Side-chain swaps in a nanobody against DNA polymerase V

The target, DNA polymerase V from Acidobacteriaceae (possibly a single domain of it): METPLDLTEFLIENKAATFLMRVEGDSMKDAGIHDGDLLVVDRSAKPVNGSVVVVAVNGEYTVKRLRRGPDCVWLDPANPRYQPLRVSVGEDLHVFGVVKHAIHTMR

The starting nanobody binder: EVQLVESGGGLVQAGGSLRLSCAASGSISNVFEMGWYRQAPGKQRVVVASINNFGITDYSNSVKGRFTISRDNAKNTVYLQMNSLKPEDTAVYYCWLDNLLLGDYWGQGTQVTVSS

Structure prediction before any mutation:
Amino acid sequence: METPLDLTEFLIENKAATFLMRVEGDSMKDAGIHDGDLLVVDRSAKPVNGSVVVVAVNGEYTVKRLRRGPDCVWLDPANPRYQPLRVSVGEDLHVFGVVKHAIHTMR
Amino acid sequence: EVQLVESGGGLVQAGGSLRLSCAASGSISNVFEMGWYRQAPGKQRVVVASINNFGITDYSNSVKGRFTISRDNAKNTVYLQMNSLKPEDTAVYYCWLDNLLLGDYWGQGTQVTVSS
């Protein structure tokens, strides 16, 4: 085990489409995403059912889990203090990117 | 409902160029990705190129460096510039899009024939 792990190669599939952002708040705490965590976000990844996504809501970015319905998409928090948001046909769903990793600093 | 209308196919000599166009209409809110697939006779439909709503492109290895996909968001139109065409590029080319709420849609296809 002499070869060091390259964290960029391990974590990032598409460098040109990937960026880091800092989590503010606790709406996803039950998904293991905590205030202050660093998110690895991939804009080339297609949002699918179950994806954790960065979305724009009321002009602010937030993190939600995407859930497909028959004629809509739900944006679910992972915290019972917050409510799901329904996005229907004809409304704009502004996905900024798919969260691939959350990096929690132990200190 | 989404409708896709392809144009620009035809017959061209090897080494030549063609430009395909695909105009999307109907329920086009939340289109995440558009692109092109092709199907040669007796073969499966395979991806050629795609472009998402952030402008991020992907190409099959067989067309990299020869084909360029681009998108005009104002016209809801995707283009495929095909340069240095080879006989193996002969196929029916299908426009495709993915709508985040409504799923996938396909065009009727346009024939591209590359003669030697």
């Amino acid at each position: 085990m002499e070869t060091p792990l390259d964290l960029t190669e391990f974590l990032i599939e598409n460098k040109a489409a990937t960026f880091l952002m800092r989590v503010e708040g606790d709406s996803m705490k039950d998904a293991g995403i905590h205030d202050g965590d660093l998110l690895v976000v991939d804009r080339s990844a297609k949002p699918v059912n179950g994806s954790v996504v960065v979305v724009a809501v009321n002009g602010e970015y937030t993190v939600k889990r995407l859930r497909r319905g028959p004629d809509c998409v739900w944006l679910d928090p992972a915290n019972p203090r917050y409510q799901p948001l329904r996005v229907s046909v004809g409304e704009d769903l502004h996905v900024f990117g798919v969260v691939k990793h959350a990096i929690h600093t132990m200190r | 409902e989404v409708q896709l209308v392809e144009s620009g196919g035809g017959l061209v000599q090897a080494g030549g160029s063609l430009r395909l166009s695909c105009a999307a209409s109907g329920s086009i809110s939340n289109v995440f990705e558009m692109g092109w697939y092709r199907q040669a006779p007796g073969k499966q439909r395979v991806v050629v190129a795609s472009i998402n709503n952030f402008g991020i492109t992907d190409y099959s290895n067989s067309v990299k460096g020869r084909f360029t996909i681009s998108r005009d968001n104002a016209k809801n139109t995707v283009y495929l510039q095909m340069n240095s065409l080879k006989p193996e590029d002969t196929a029916v080319y299908y426009c495709w899009l993915d709508n985040l709420l409504l799923g996938d849609y396909w065009g009727q296809g346009t024939q591209v024939t590359v003669s030697s």

The target site spans a loop around R43 and K46, strands bearing R68, V73 and F96, and a loop mixing acidic E91 and D92 with hydrophobic V89 and L93. Numbering runs sequentially along each chain, not by an antibody scheme. Every structure, gain and loss here is computed, not measured. Each trial makes swaps in the current lead, initially the starting binder.

Q: Does F32A make the binder stick better?

A: No, predicted binding is far worse. The binder's F32, in CDR1, rests against target K46 and P47. With alanine no reliable complex emerges, suggesting that the ring's bulk matters.

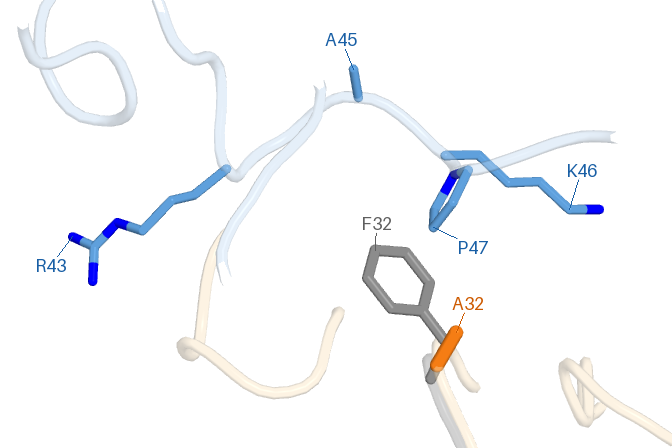
F32A beside target K46 and P47, with the old side chain gray, the new one orange and target residues blue. Throughout, dashed lines are the polar contacts of just the one model drawn; the text goes by what most predictions agree on, which may be fewer bonds.

Q: How do S29G and N30S rate for affinity?

A: Negative, the model predicts. In CDR1, S29 only grazes target D92, but N30 hydrogen-bonds to the backbone of target E91 and L93. Serine may be too short for that, though the placement is uncertain and neither swap is isolated.

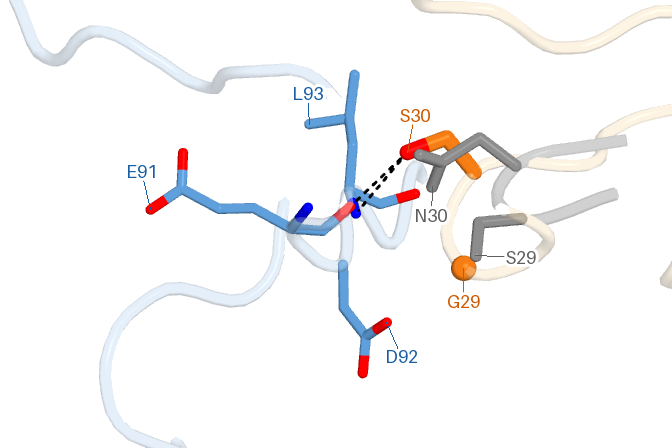
S29G and N30S near target E91, D92 and L93.

Q: How does the F54K, L100R variant compare with the current lead?

A: It is expected to bind far more weakly. F54 in CDR2 lies against target R43 and F96, and L100 in CDR3 against target P47 and L93. No dependable pose results, perhaps because positive charges replace hydrophobic groups near the target's arginines.

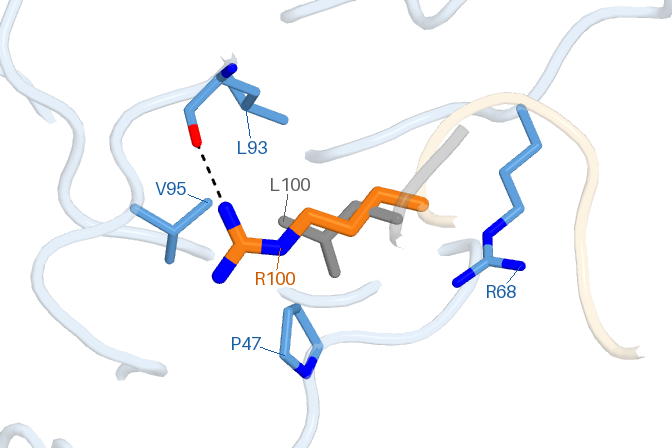
L100R with target P47, R68, L93 and V95.

Q: Do N30D and F32L improve binding?

A: No, they make it far worse in the prediction, leaving no trustworthy pose. Aspartate lacks N30's hydrogen-bond donor and brings negative charge to the target's acidic loop, while leucine lacks F32's flat ring. Either could be responsible.

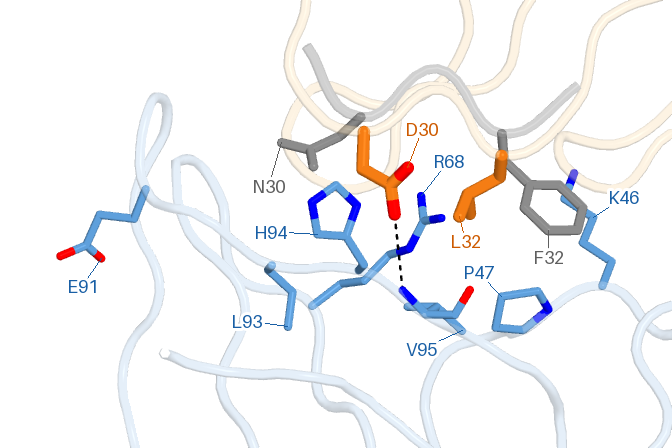
N30D and F32L with target K46, P47, E91 and L93.

Q: Are S29R and D58K positive, negative or null for affinity?

A: Positive, as modelled. Unlike serine, R29 reaches along target G90 to D92 and forms a salt bridge with D92. In CDR2, D58 had no stable contact, whereas K58 hydrogen-bonds to the target's S44 backbone. Both may contribute, and both enter the current lead.

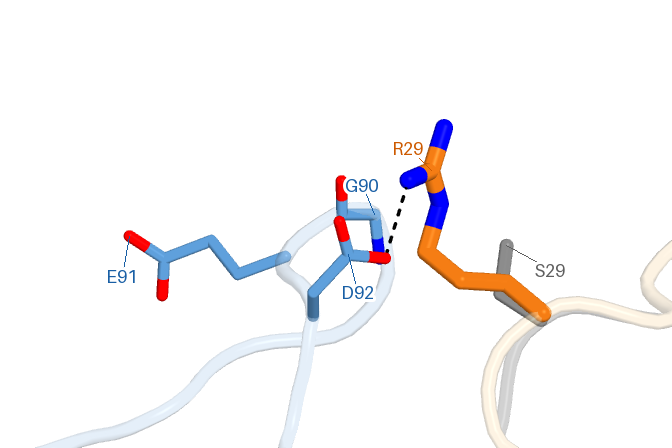
S29R beside target G90, E91 and D92.

Q: How does the F54E variant bind?

A: More weakly than the current lead, by prediction. The glutamate gains a salt bridge to target R43 and a hydrogen bond to target H94, and still touches F96. However, binder N30 loses its packing on target D92, and binder L101 on target L93. The polar gains apparently cannot replace the ring.

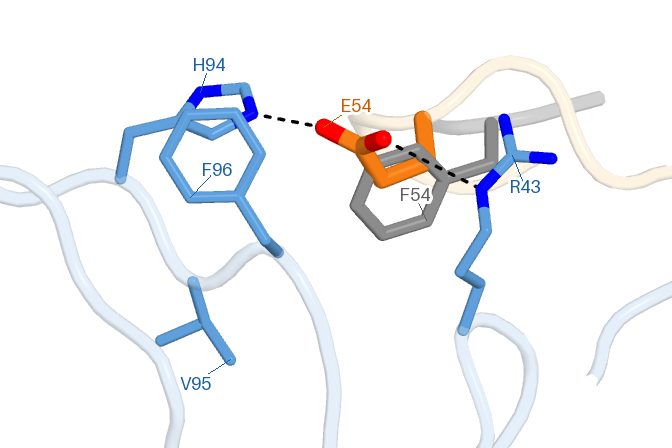
F54E with target R43, H94 and F96.

Q: Do I28T and L101I help the binder stick?

A: Yes, predicted binding improves. CDR1 position 28 makes no lasting contact either way. In CDR3, I101 keeps leucine's backbone hydrogen bond to target R68 and its packing on V73, V87, V89 and L93, trading S88 for C72. Its branching may suit this hydrophobic patch, though it is not tested alone. Both swaps carry forward.

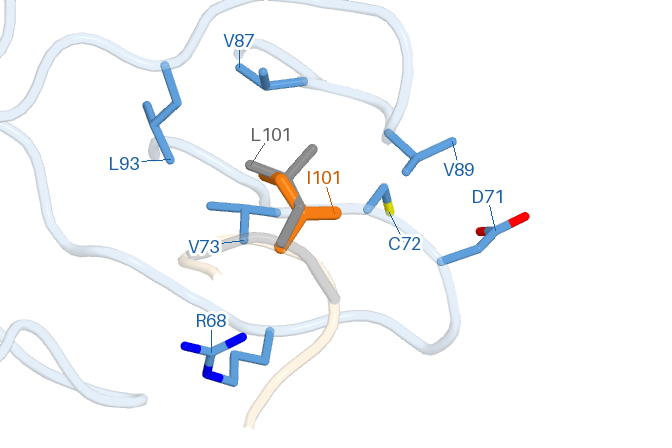
L101I among target R68, C72, V73, V87, V89 and L93.

Q: What is the rating for F32D with K58H?

A: Negative for computed affinity. D32 gives up the ring's packing on target K46 and only brushes P47, while H58 loses lysine's hold on target S44. Both losses plausibly count.

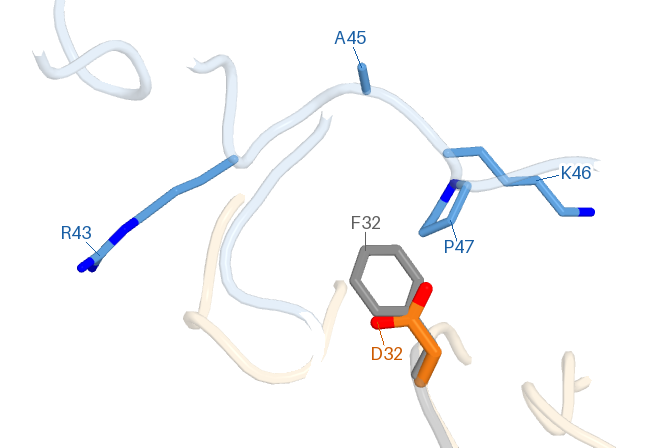
F32D near target K46 and P47.

Q: How does the binder fare with N30D and F54R?

A: It is modelled as binding far more weakly, with no credible placement. D30 cannot donate asparagine's side-chain hydrogen bonds, and R54 may repel target R43. Their effects cannot be separated.

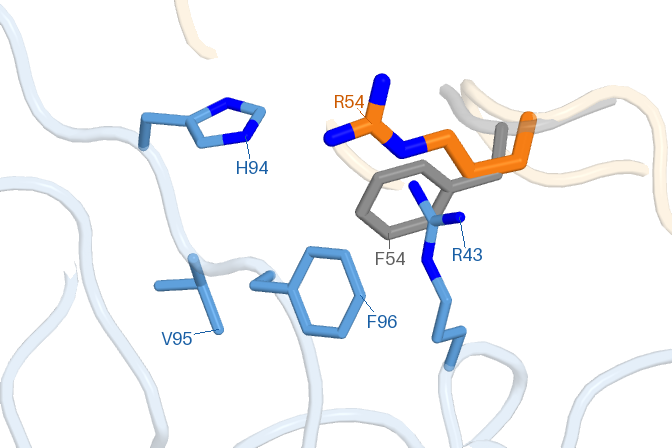
F54R with target R43, H94 and F96.

Q: Do R29S and N52L strengthen binding?

A: No, the prediction is far worse. S29 forfeits the salt bridge to target D92. In CDR2, L52 touches target S44 but loses asparagine's hydrogen bond to the R43 backbone, and neighboring binder residues F54 and I56 shed contacts. N52 may position this loop, but the swaps share the result.

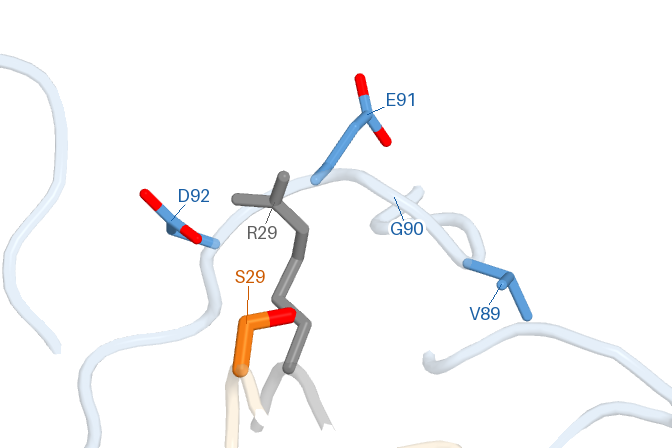
R29S beside target G90, E91 and D92.

Q: How do L100F and D104E rate?

A: Negative, according to the model. F100 keeps leucine's packing on target P47, L93 and V95 and its backbone bond to R68. E104, also in CDR3, keeps a salt bridge to target K46. The contacts do not explain the decline.

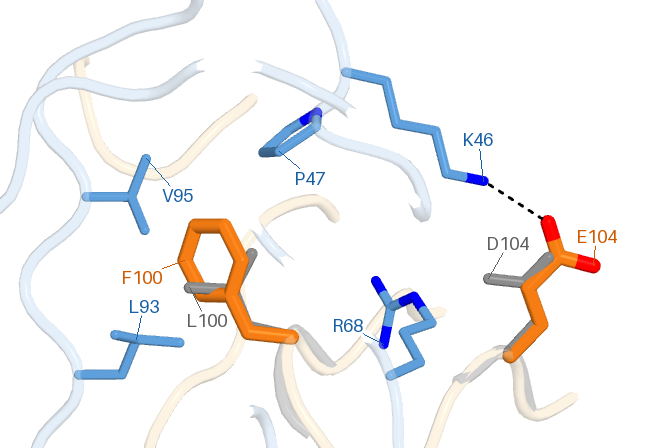
L100F and D104E with target K46, P47, R68, L93 and V95.

Q: How does the D98Y variant compare?

A: It is predicted to bind more tightly. This CDR3 position gives up a salt bridge to target K46, but tyrosine still packs there and hydrogen-bonds to target R68 and the P47 backbone. Binder W96 also settles against K46. These gains seem to outweigh some lost CDR1 packing, and Y98 joins the current lead.

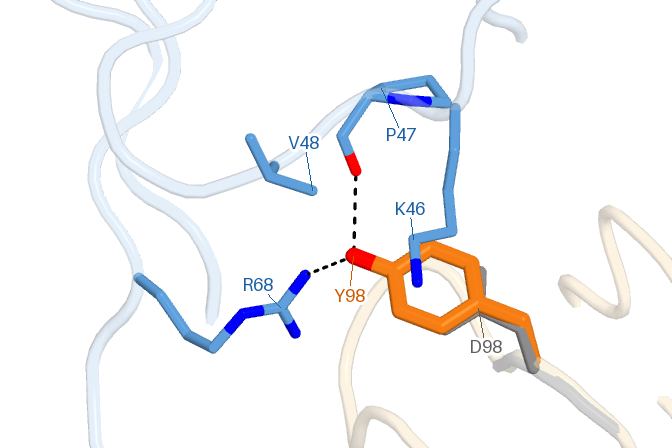
D98Y with target K46, P47 and R68.

Q: Does I101R make the binder stick better?

A: No, computed binding is far worse. Arginine touches target D71, V73 and V89 but loses C72, V87, L93 and the backbone bond to R68. A long, charged side chain seems poorly suited to this hydrophobic patch.

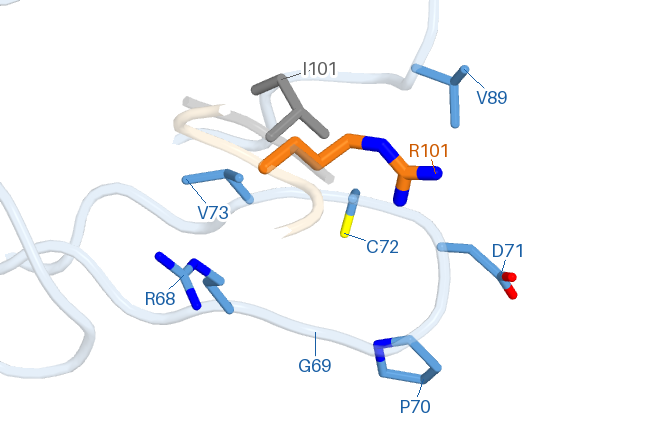
I101R with target R68, D71, C72, V73 and V89.

Q: What rating do E33D and Y98S earn?

A: Negative for predicted affinity. CDR1 position 33 hardly meets target K46 either way. S98 hydrogen-bonds to K46 but loses tyrosine's packing and its bonds to target P47 and R68, making it the likelier, though unproven, cause.

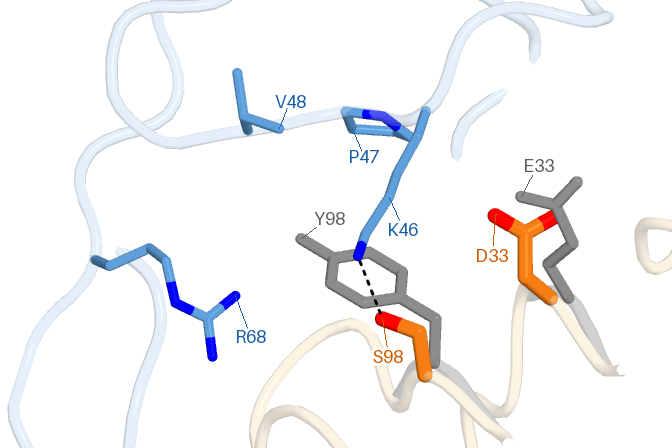
E33D and Y98S near target K46, P47 and R68.

Q: How does the I101W variant bind?

A: Far more weakly, the model suggests. Tryptophan covers much of the same patch but loses target L93 and the backbone bond to R68. As with arginine, binder L100 and L102 lose contacts too, so excess bulk may displace CDR3.

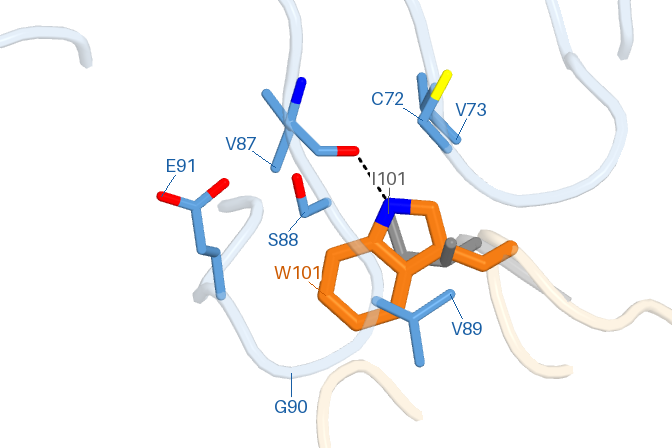
I101W among target C72, V73, V87, S88 and V89.

Q: Do Y98R and I101L improve binding?

A: No, it is predicted to be far worse, and no reliable pose forms. Earlier leads accommodated L101, so suspicion falls on R98, which replaces tyrosine with a positive charge near target K46 and R68. The pairing leaves that unconfirmed.

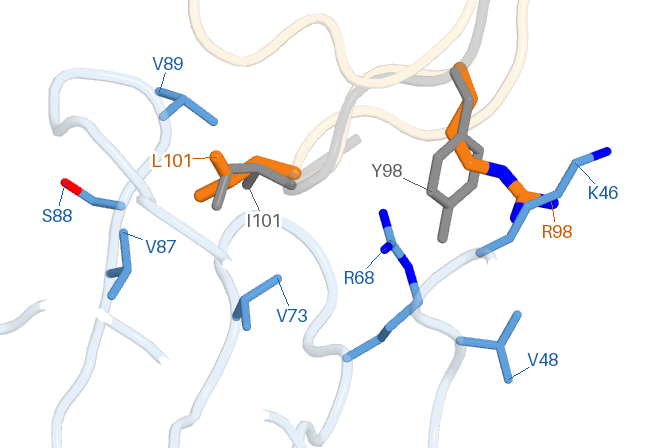
Y98R and I101L with target K46, R68, V73, V87 and V89.

Q: Is N30G positive, negative or null?

A: Negative, in the computed comparison. Glycine loses the hydrogen bonds to the target's E91 and L93 backbone and the packing on D92. This lone swap supports a real role for asparagine's side chain in the model.

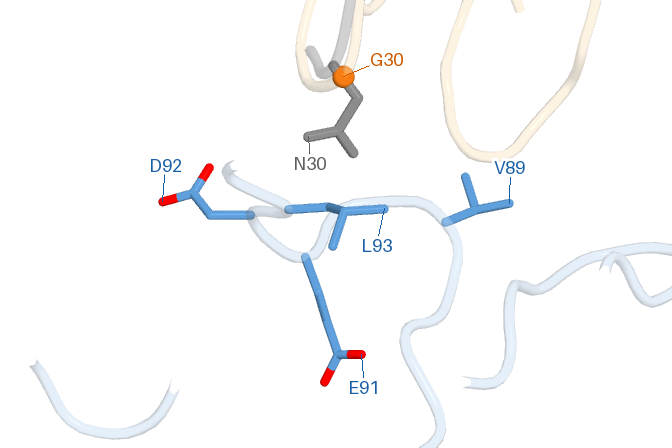
N30G beside target E91, D92 and L93.

The best design overall comes from trial 12 and carries I28T, S29R, D58K, D98Y and L101I. It is predicted to bind far better than the start, with a confidently modelled interface.

Its sequence: EVQLVESGGGLVQAGGSLRLSCAASGSTRNVFEMGWYRQAPGKQRVVVASINNFGITKYSNSVKGRFTISRDNAKNTVYLQMNSLKPEDTAVYYCWLYNLILGDYWGQGTQVTVSS

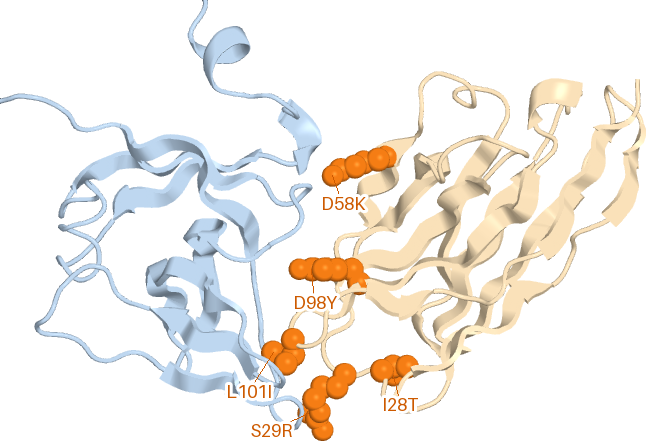
The whole final complex, with the target pale blue, the binder pale orange and side chains that differ from the start as orange spheres.

Against this target, the predictions favor aromatic rings at binder positions 32 and 54, covering target K46 and P47 and target R43 and F96 respectively. They favor tyrosine at binder position 98, which both packs and hydrogen-bonds, and asparagine at 30, which grips the target's backbone. Medium-sized aliphatic side chains, binder L100 and I101, suit the hydrophobic patch around target L93. Binder R29 facing target D92, and N52 and K58 bonding to the backbone of target R43 and S44, also look useful, though they are only tested in paired swaps.

The predictions argue against shrinking binder positions 30, 32 or 98, putting charge at 54, or putting a large or charged residue at 101. A salt bridge alone is no guide: at 54 and 98, the aromatic side chain is favored over the acid that forms one.